Fitting an antibody to the polar face of a BolA-family protein

The site posed a problem of mixed chemistry. Its helices presented arginine, lysine and glutamine, whose polar groups are costly to bury without partners, beside a few hydrophobic side chains and the exposed backbone of a strand. The target was a putative transcriptional regulator of the BolA superfamily from Betaproteobacteria, and the binder was an antibody Fv.

Target sequence: MVRPEDIQTYIQEGLPCDHIRIDGDGHHFEAVIVSAEFAGKSRVQRQQRVYQTIKDRLDSGEIHALSFKTFTPEEWEAQRG

Starting heavy and light variable domains: VH: QVQLVQSGAEVKKPGSSVKVSCKASGGTVETFDLSWVRQAPGQGLEWMGWIDDIIGTTNYAQKFQGRVIITADESSNTAYMELNSLKSEDTAVYYCAKDLDGEELPGEANNIFALAIWGQGTMVTVSS VL: DIVLTQTPLSLPVSLGDQASISCRSSQSLLDDDGFTLLHWYLQKPGQSPKLLIYKVSNRASGVPDRFSGSGSGTDFTLKISRVEAEDLGVYFCSQLSWDDQYTFGAGTKLELK

Predicted complex (target, then binder):
Amino acid sequence: MVRPEDIQTYIQEGLPCDHIRIDGDGHHFEAVIVSAEFAGKSRVQRQQRVYQTIKDRLDSGEIHALSFKTFTPEEWEAQRG
Amino acid sequence: QVQLVQSGAEVKKPGSSVKVSCKASGGTVETFDLSWVRQAPGQGLEWMGWIDDIIGTTNYAQKFQGRVIITADESSNTAYMELNSLKSEDTAVYYCAKDLDGEELPGEANNIFALAIWGQGTMVTVSS
Amino acid sequence: DIVLTQTPLSLPVSLGDQASISCRSSQSLLDDDGFTLLHWYLQKPGQSPKLLIYKVSNRASGVPDRFSGSGSGTDFTLKISRVEAEDLGVYFCSQLSWDDQYTFGAGTKLELK
Repeated sequence: MVRPEDIQTYIQEGLPCDHIRIDGDGHHFEAVIVSAEFAGKSRVQRQQRVYQTIKDRLDSGEIHALSFKTFTPEEWEAQRG
Repeated sequence: QVQLVQSGAEVKKPGSSVKVSCKASGGTVETFDLSWVRQAPGQGLEWMGWIDDIIGTTNYAQKFQGRVIITADESSNTAYMELNSLKSEDTAVYYCAKDLDGEELPGEANNIFALAIWGQGTMVTVSS
Repeated sequence: DIVLTQTPLSLPVSLGDQASISCRSSQSLLDDDGFTLLHWYLQKPGQSPKLLIYKVSNRASGVPDRFSGSGSGTDFTLKISRVEAEDLGVYFCSQLSWDDQYTFGAGTKLELK
């Protein structure tokens, strides 16, 4: 059964992250992904970029379900204050 | 099951503003994007904009840029859409709607941007 | 903005007919690795829209299997294999692409002859 740490590793191997947090119960996972690569990118472009790092594992069923939100470091720091 | 309940109908004069509320219940807002969509009488659907409920980042349809302000209050699970400088052409039913997120979508990443849950709509009438 | 053109705008049918509704986009939609954000909605009279099909061909929860979606690139189709009375209403396609602008087709009214 895949763990949050495994998903974090999969994403980070394909996408440099300034911050990443994965929570989940082994079947449904939720992530926050912060990357400077998202600067100047639309939500759809950011979504596709993340999806590409894990597509094969979603297709195989290793990752059952994943939702995520994407931020630049500037966006993320503004929320944290 | 998440439900969206909107504020009641409004009658406005040209040049004024309207602010419609959308309260979410029965779920969490932190994992969902919230959109506002309007429908003039007898017409189709027109997307107005979107807000992220974690940090409040907004994206507006180009047609409404400069006139629409979308906000959210996470503590009350309520989002708001304010439309300024109203014209008779703004007479419409205004809907809030949420993306389908993680519920019964096994085998999928759930960032599909499909509006699965809709409020009941708020009629805004702009008349002189 | 990407324009979605639906045809026909009005589709008169008899109950039990097969119905087919077309949605054509002004530009090819994102379809790398199956990531095509083309969705279908039904709006019955006096109701809010309801999601039917997401990502071209996937039925939303509770949607009967007589509804099917297909297509790629610029040409997409919604089919109803046997129309029932509860299927009457206005069908909209929608898309979201690289410019983060969500657009809808003008709608196709499915109605009795």

Every structure here was modelled, and every effect on binding comes from a computed assessment of the interface rather than an experiment. Numbering runs sequentially along each chain, not by an antibody scheme. Residues labelled heavy or light belong to the antibody, and all others to the target. Each round was compared with the template, the best design up to that point.

The first round combined light D33S in CDR-L1 with light S97L and D100L in CDR-L3, and scored far below the template. Light Asp33 had rested against Tyr51 and Lys55, light Ser97 had grazed Val44, and light Asp100 had hydrogen-bonded to the backbone of Arg43 and Val44. Leucine cannot accept those bonds, which may have mattered, but the variant could not be placed reliably enough to tell.

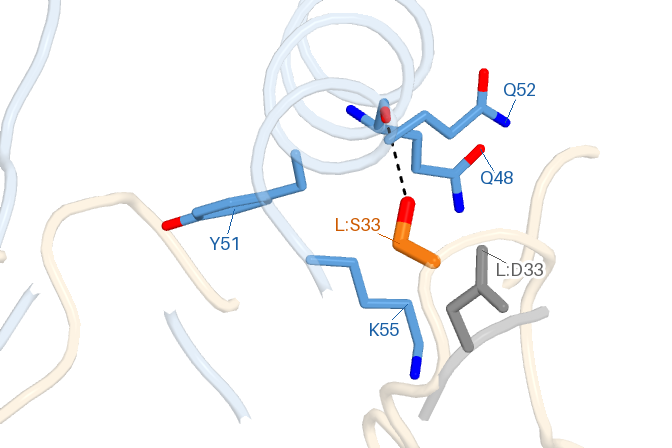
Light D33S near target Gln48, Tyr51, Gln52 and Lys55, with the old side chain gray, the new one orange and target residues blue. Here and below, any dashes link polar atoms that lie close in one sampled model; some don't hold up in repeat predictions, and the text doesn't count them.

Heavy G102I with light W98G was predicted to be tolerated. The new CDR-H3 isoleucine only brushed His28 and Ser67. Removing the light-chain indole gave up packing against Gln45 but preserved the hydrogen bond to Ser42, which came from the antibody's main chain.

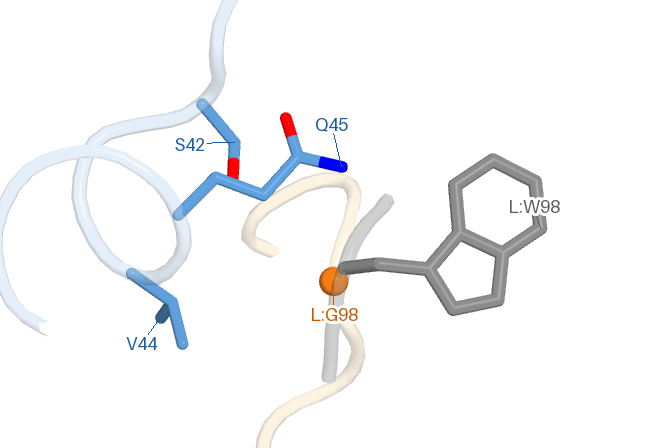
Light W98G beside target Ser42, Val44 and Gln45.

Heavy D52Y and light W98V together scored level with the template. In CDR-H2, an aspartate at the fringe of Lys69 became a tyrosine lying against Arg43. Light Val98, like glycine, kept the Ser42 bond without the Gln45 packing.

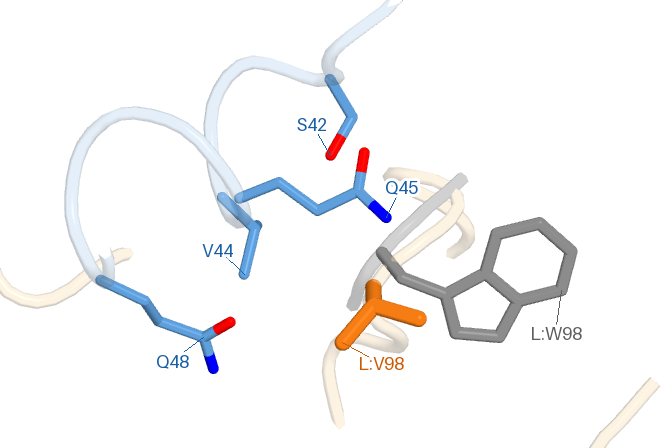
Light W98V with target Ser42, Val44, Gln45 and Gln48.

The next round, heavy I55Y, E108N and F113G with light L96E, was computed to be unfavorable. Heavy Phe113 had covered Arg43, Val44 and Gln47, and glycine left little of that contact, a plausible cause. Light Glu96 formed a salt bridge with Arg43, but heavy Asp33 lost its own, and the backbone bond from heavy Asn110 to Leu66 disappeared. Heavy Tyr55 kept Phe71 while trading Glu75 and Gln79 for Trp76, and heavy 108 remained peripheral.

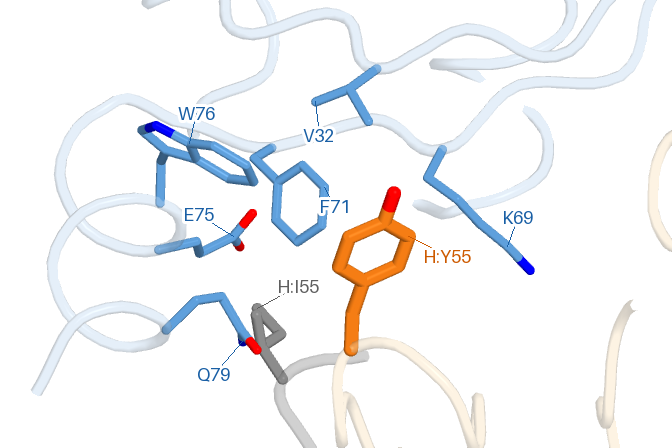
Heavy I55Y among target Phe71, Glu75, Trp76 and Gln79.

For heavy I55Y paired with heavy N111L, the predicted effect was neutral. The tyrosine now packed only against Glu75, and the leucine lost the backbone hydrogen bond that heavy Asn111 had made to Gln47. The tyrosine thus seemed an unlikely sole cause of the preceding decline.

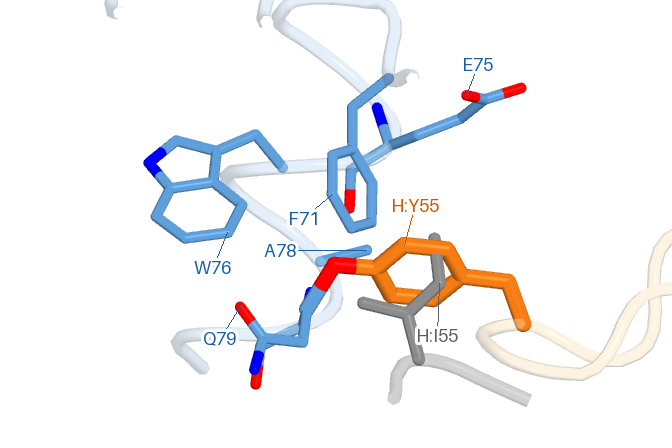
Heavy I55Y near target Phe71, Glu75 and Gln79.

Heavy D52E with light D33E and F35H scored about the same as the template. The longer light Glu33 reached a hydrogen bond with Gln52, light His35 met Tyr51 where phenylalanine had met Gln47 and Gln48, and heavy Glu52 touched Phe71. Heavy Asp33 lost its bridge to Arg43, so gains and losses may have cancelled.

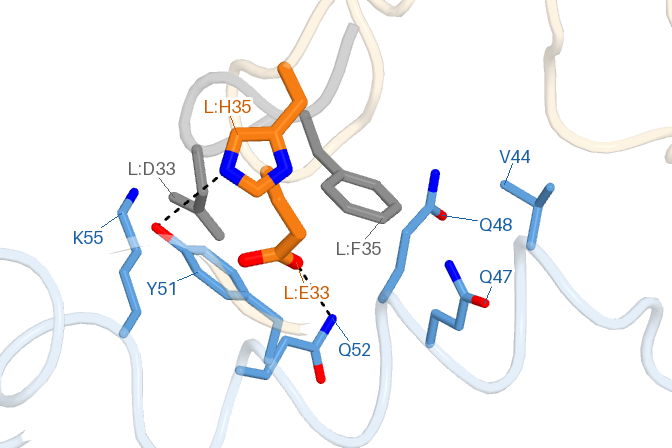
Light D33E and F35H facing target Gln47, Gln48, Tyr51 and Gln52.

Heavy I55T and T57R with light Y102F were predicted to be advantageous and became the template. Heavy Thr57 had made no lasting contact, whereas the long arginine formed a salt bridge with Glu75, despite lying near the like-charged Arg46. That bridge was the likeliest contributor, though it was not tested alone. The smaller heavy Thr55 retained only Phe71, and light 102 stayed off the target. Light Trp98 gained a backbone bond to Gln45, while light Asp100 lost its bonds to the target backbone.

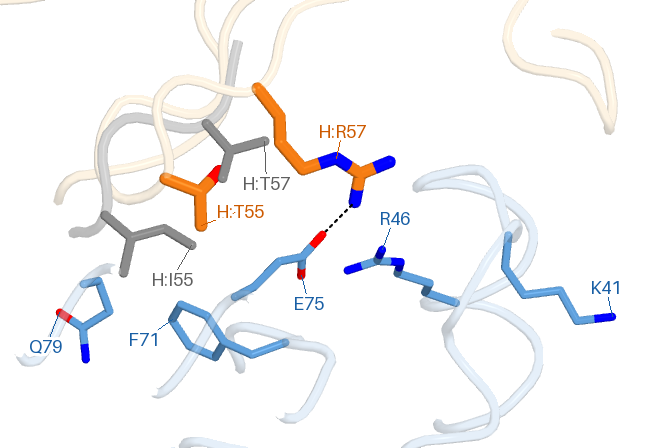
Heavy I55T and T57R with target Arg46, Phe71 and Glu75.

Heavy G102R and A109P with light D33N and L96I scored above that template and replaced it. Heavy Arg102 supplied a salt bridge to Glu30 where glycine had only skimmed the strand, and heavy Pro109 settled against Tyr51. Light Asn33 kept the Lys55 contact, added Tyr51 and hydrogen-bonded to the backbone of Gln48, presumably because an amide can donate where a carboxylate cannot. Light Ile96 stayed on Val44. Light Asp31 also engaged Gln48, while light Phe35 and Leu37 lost packing against the helix. The credit could not be divided among the edits.

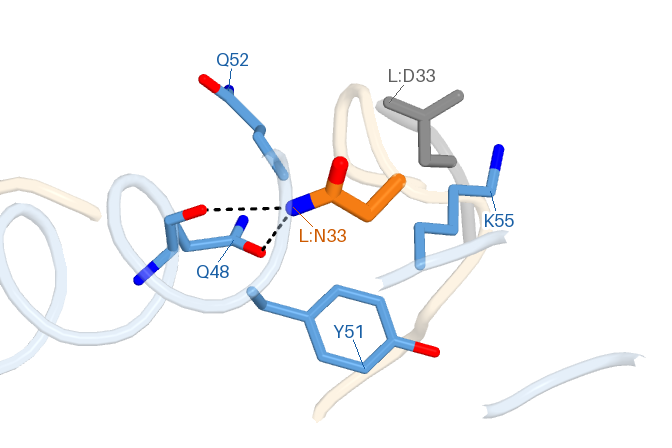
Light D33N beside target Gln48, Tyr51 and Lys55.

Heavy R57K plus light W98S was computed to be neutral. Lysine preserved the Glu75 bridge while losing the arginine's bond to the Lys41 backbone, suggesting that the charge mattered more. Light Ser98 kept the Ser42 bond and surrendered packing against Gln45 and Gln48.

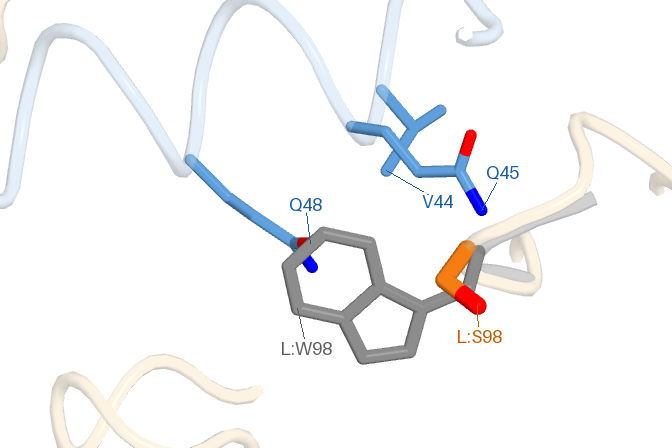
Light W98S near target Val44, Gln45 and Gln48.

The predicted effect of heavy N111E with light L37Y was positive, and both were carried forward. Light Leu37 had by then no stable contact, but tyrosine, longer and tipped with a hydroxyl, hydrogen-bonded to Gln47. Heavy Glu111 kept the backbone bond to that same glutamine, and heavy Asp99 gained a salt bridge with Arg43. An extra acid may have suited this basic neighborhood, although the glutamate formed no bridge itself.

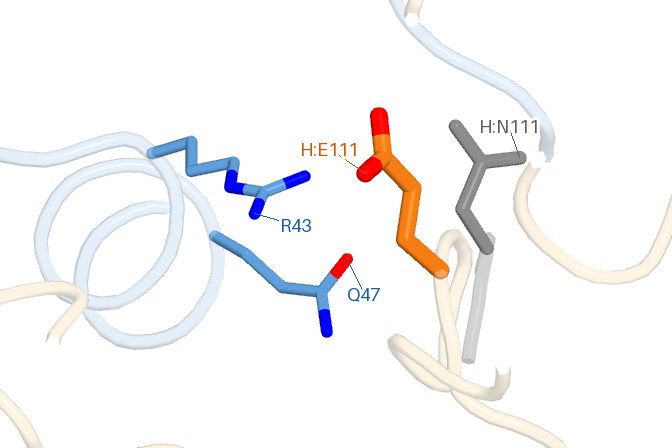
Heavy N111E with target Arg43 and Gln47.

Heavy I54M with light N33Y and W98N scored below the template. Light Tyr33 packed along Gln48, Gln52 and Lys55 but lacked the asparagine's hydrogen bonds, perhaps a poor exchange on so polar a helix. Heavy Met54 loosened the contact with Lys69, and the bridge from heavy Asp99 to Arg43 was lost. Light Asn98 kept the Ser42 bond and replaced the indole's packing with a hydrogen bond to Gln48.

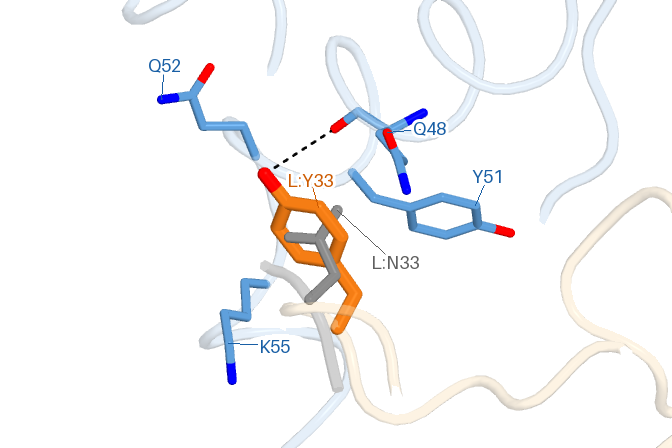
Light N33Y along target Gln48, Tyr51, Gln52 and Lys55.

Heavy W50Y and E111S with light I96M were predicted to be severely damaging. The contacts explained little, since heavy Tyr50 still lay on Arg43, heavy Ser111 still bonded to Gln47, and light Met96 still touched Val44. Arg43 exchanged heavy Asp99 for heavy Asp33 as its partner. The smaller ring or the missing charge may have been responsible.

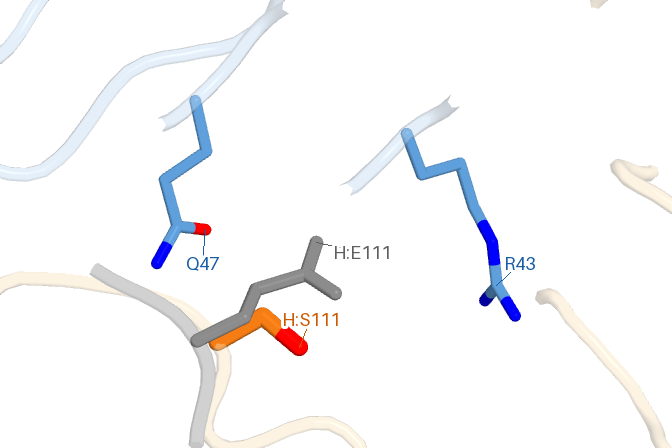
Heavy E111S beside target Arg43 and Gln47.

Heavy N110V with light N33D and D100H was computed to be strongly unfavorable. Heavy Asn110 had packed against Tyr51, Ser67 and Phe68, hydrogen-bonding to Tyr51 and the Phe68 backbone, whereas valine met only Gln47. Light Asp33 lost the asparagine's hydrogen bonds, and light His100 gave up a salt bridge with Arg43 for contact with Val44. Heavy Asp33 and Glu111 took over Arg43 from heavy Asp99, evidently without compensating.

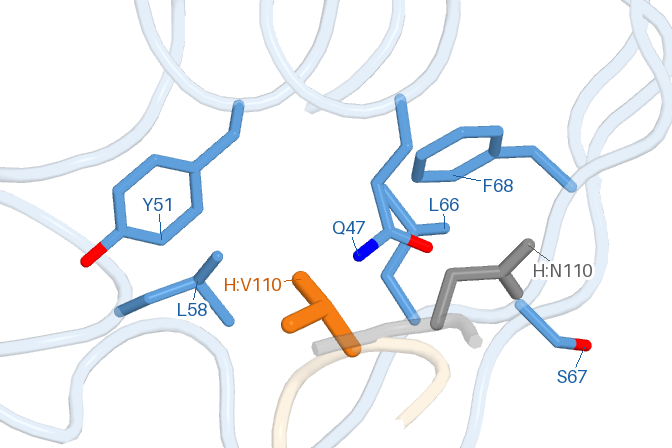
Heavy N110V among target Gln47, Tyr51, Ser67 and Phe68.

Heavy T31D and I54L scored on a par with the template. The CDR-H1 aspartate turned a glancing contact with Lys69 into a salt bridge, while heavy 54 moved from Lys69 to Phe71. The gain may have been offset as heavy Glu103 approached the like-charged Glu30 and heavy Asp99 released Arg43.

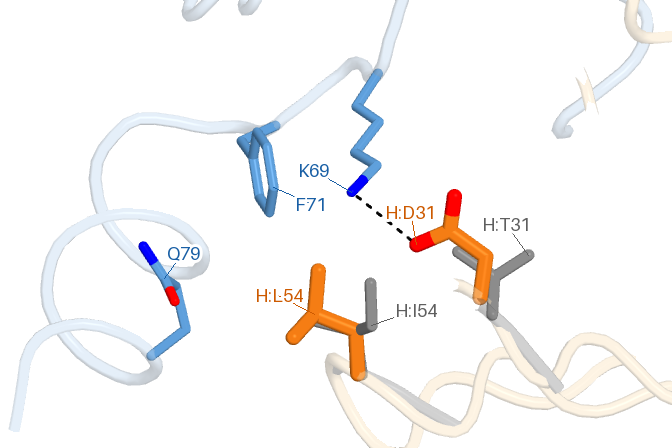
Heavy I54L and T31D with target Lys69 and Phe71.

Heavy N110L with light W98L was predicted to be tolerated. Heavy Leu110 lost the asparagine's hydrogen bonds but packed against Gln47, Tyr51, Leu58 and Phe68, and heavy Pro109 gained a backbone bond to Leu66. Hydrophobic contact, more extensive than valine had managed, apparently substituted for polar contact. Light Leu98 kept only the Ser42 bond, and the heavy Asp99 bridge again vanished with no overall penalty.

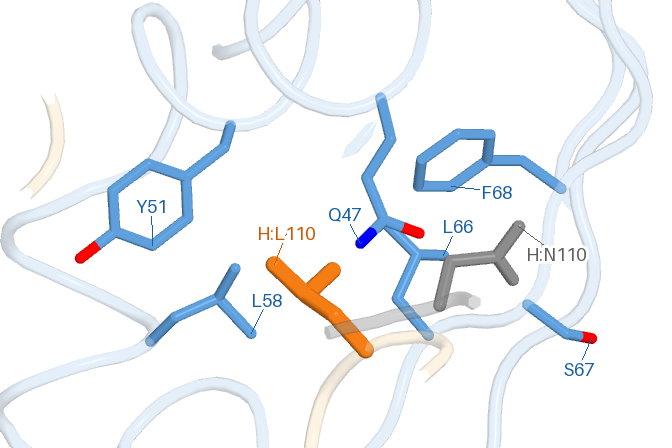
Heavy N110L against target Gln47, Tyr51, Leu58 and Phe68.

For heavy T31Q and E111Q with light N33D and D99N, the predicted effect was strongly negative. Heavy Gln31 packed against Lys69 and light 99 remained marginal. Light Asp33 was reduced to packing against Gln48, without hydrogen bonds. Heavy Gln111 kept its backbone bond to Gln47 but lacked the charge, and heavy Asp99 lost Arg43. Both light N33D and removal of the heavy 111 acid had appeared in earlier steep declines, so either was suspect.

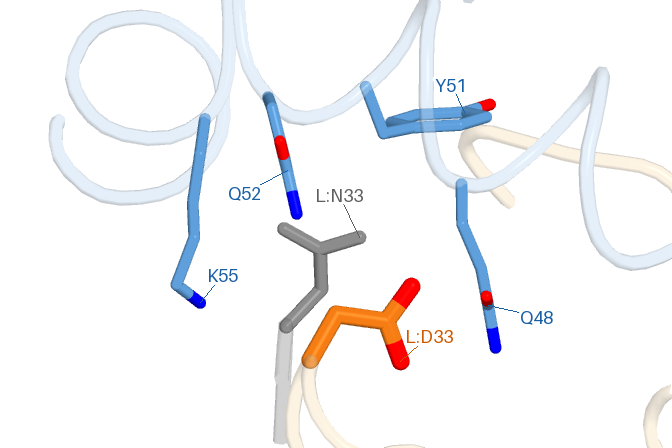
Light N33D near target Gln48, Tyr51 and Lys55.

Heavy E108T and E111V with light D32E and S97A scored far below the template. Heavy Thr108 lost the backbone hydrogen bond to Tyr51, while both light-chain positions stayed at the margins. Light Asp100 regained bonds to the backbone of Arg43 and Val44. Heavy Val111 still bonded to Gln47, so that bond alone did not account for the glutamate's apparent value.

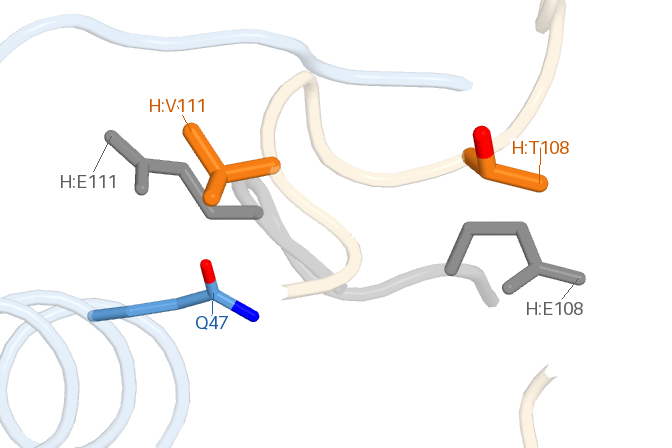
Heavy E108T and E111V with target Gln47, the old binder superimposed on the new pose.

The best design was therefore the template from the tenth round, carrying heavy I55T, T57R, G102R, A109P and N111E with light D33N, L37Y, L96I and Y102F. It scored far above the start, with a confidently predicted interface, although the bridge from heavy Arg102 to Glu30 was not among its final contacts.

Final sequences: VH: QVQLVQSGAEVKKPGSSVKVSCKASGGTVETFDLSWVRQAPGQGLEWMGWIDDITGRTNYAQKFQGRVIITADESSNTAYMELNSLKSEDTAVYYCAKDLDREELPGEPNEIFALAIWGQGTMVTVSS VL: DIVLTQTPLSLPVSLGDQASISCRSSQSLLDDNGFTYLHWYLQKPGQSPKLLIYKVSNRASGVPDRFSGSGSGTDFTLKISRVEAEDLGVYFCSQISWDDQFTFGAGTKLELK

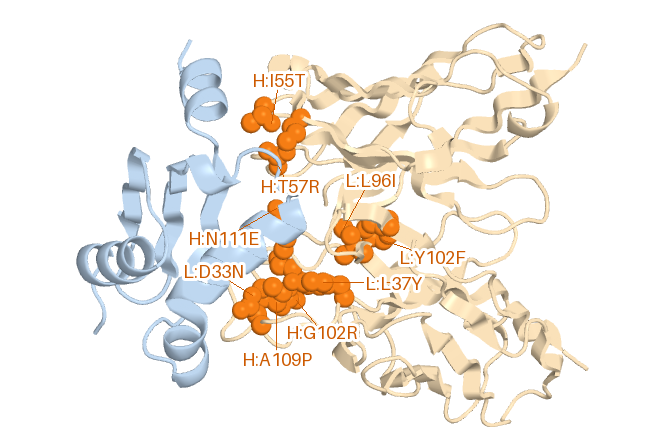
The whole final complex, with the target pale blue, the binder pale orange and side chains that differ from the start as orange spheres.

Overall, the predictions favored surrounding Arg43 and Val44 with aromatic heavy Trp50 and Phe113, aliphatic light Ile96, and acids at heavy 99 and light 100, although the heavy Asp99 bridge could be lost without a net cost. Along the helix they favored hydrogen-bonding side chains, with light Tyr37 for Gln47 and light Asn33 for the Gln48 backbone. Heavy 110 accepted asparagine or leucine between Tyr51 and Phe68, and heavy 57 accepted either arginine or lysine opposite Glu75. Light 98 was permissive, its bond to Ser42 coming from the main chain.

The changes to avoid, all inferred from combined edits, were stripping the ring from heavy 113, putting leucine or histidine at light 100, and replacing light Asn33 with aspartate or tyrosine. Removing the charge from heavy Glu111 also accompanied a large predicted loss each time, even though the contacts never clearly showed why.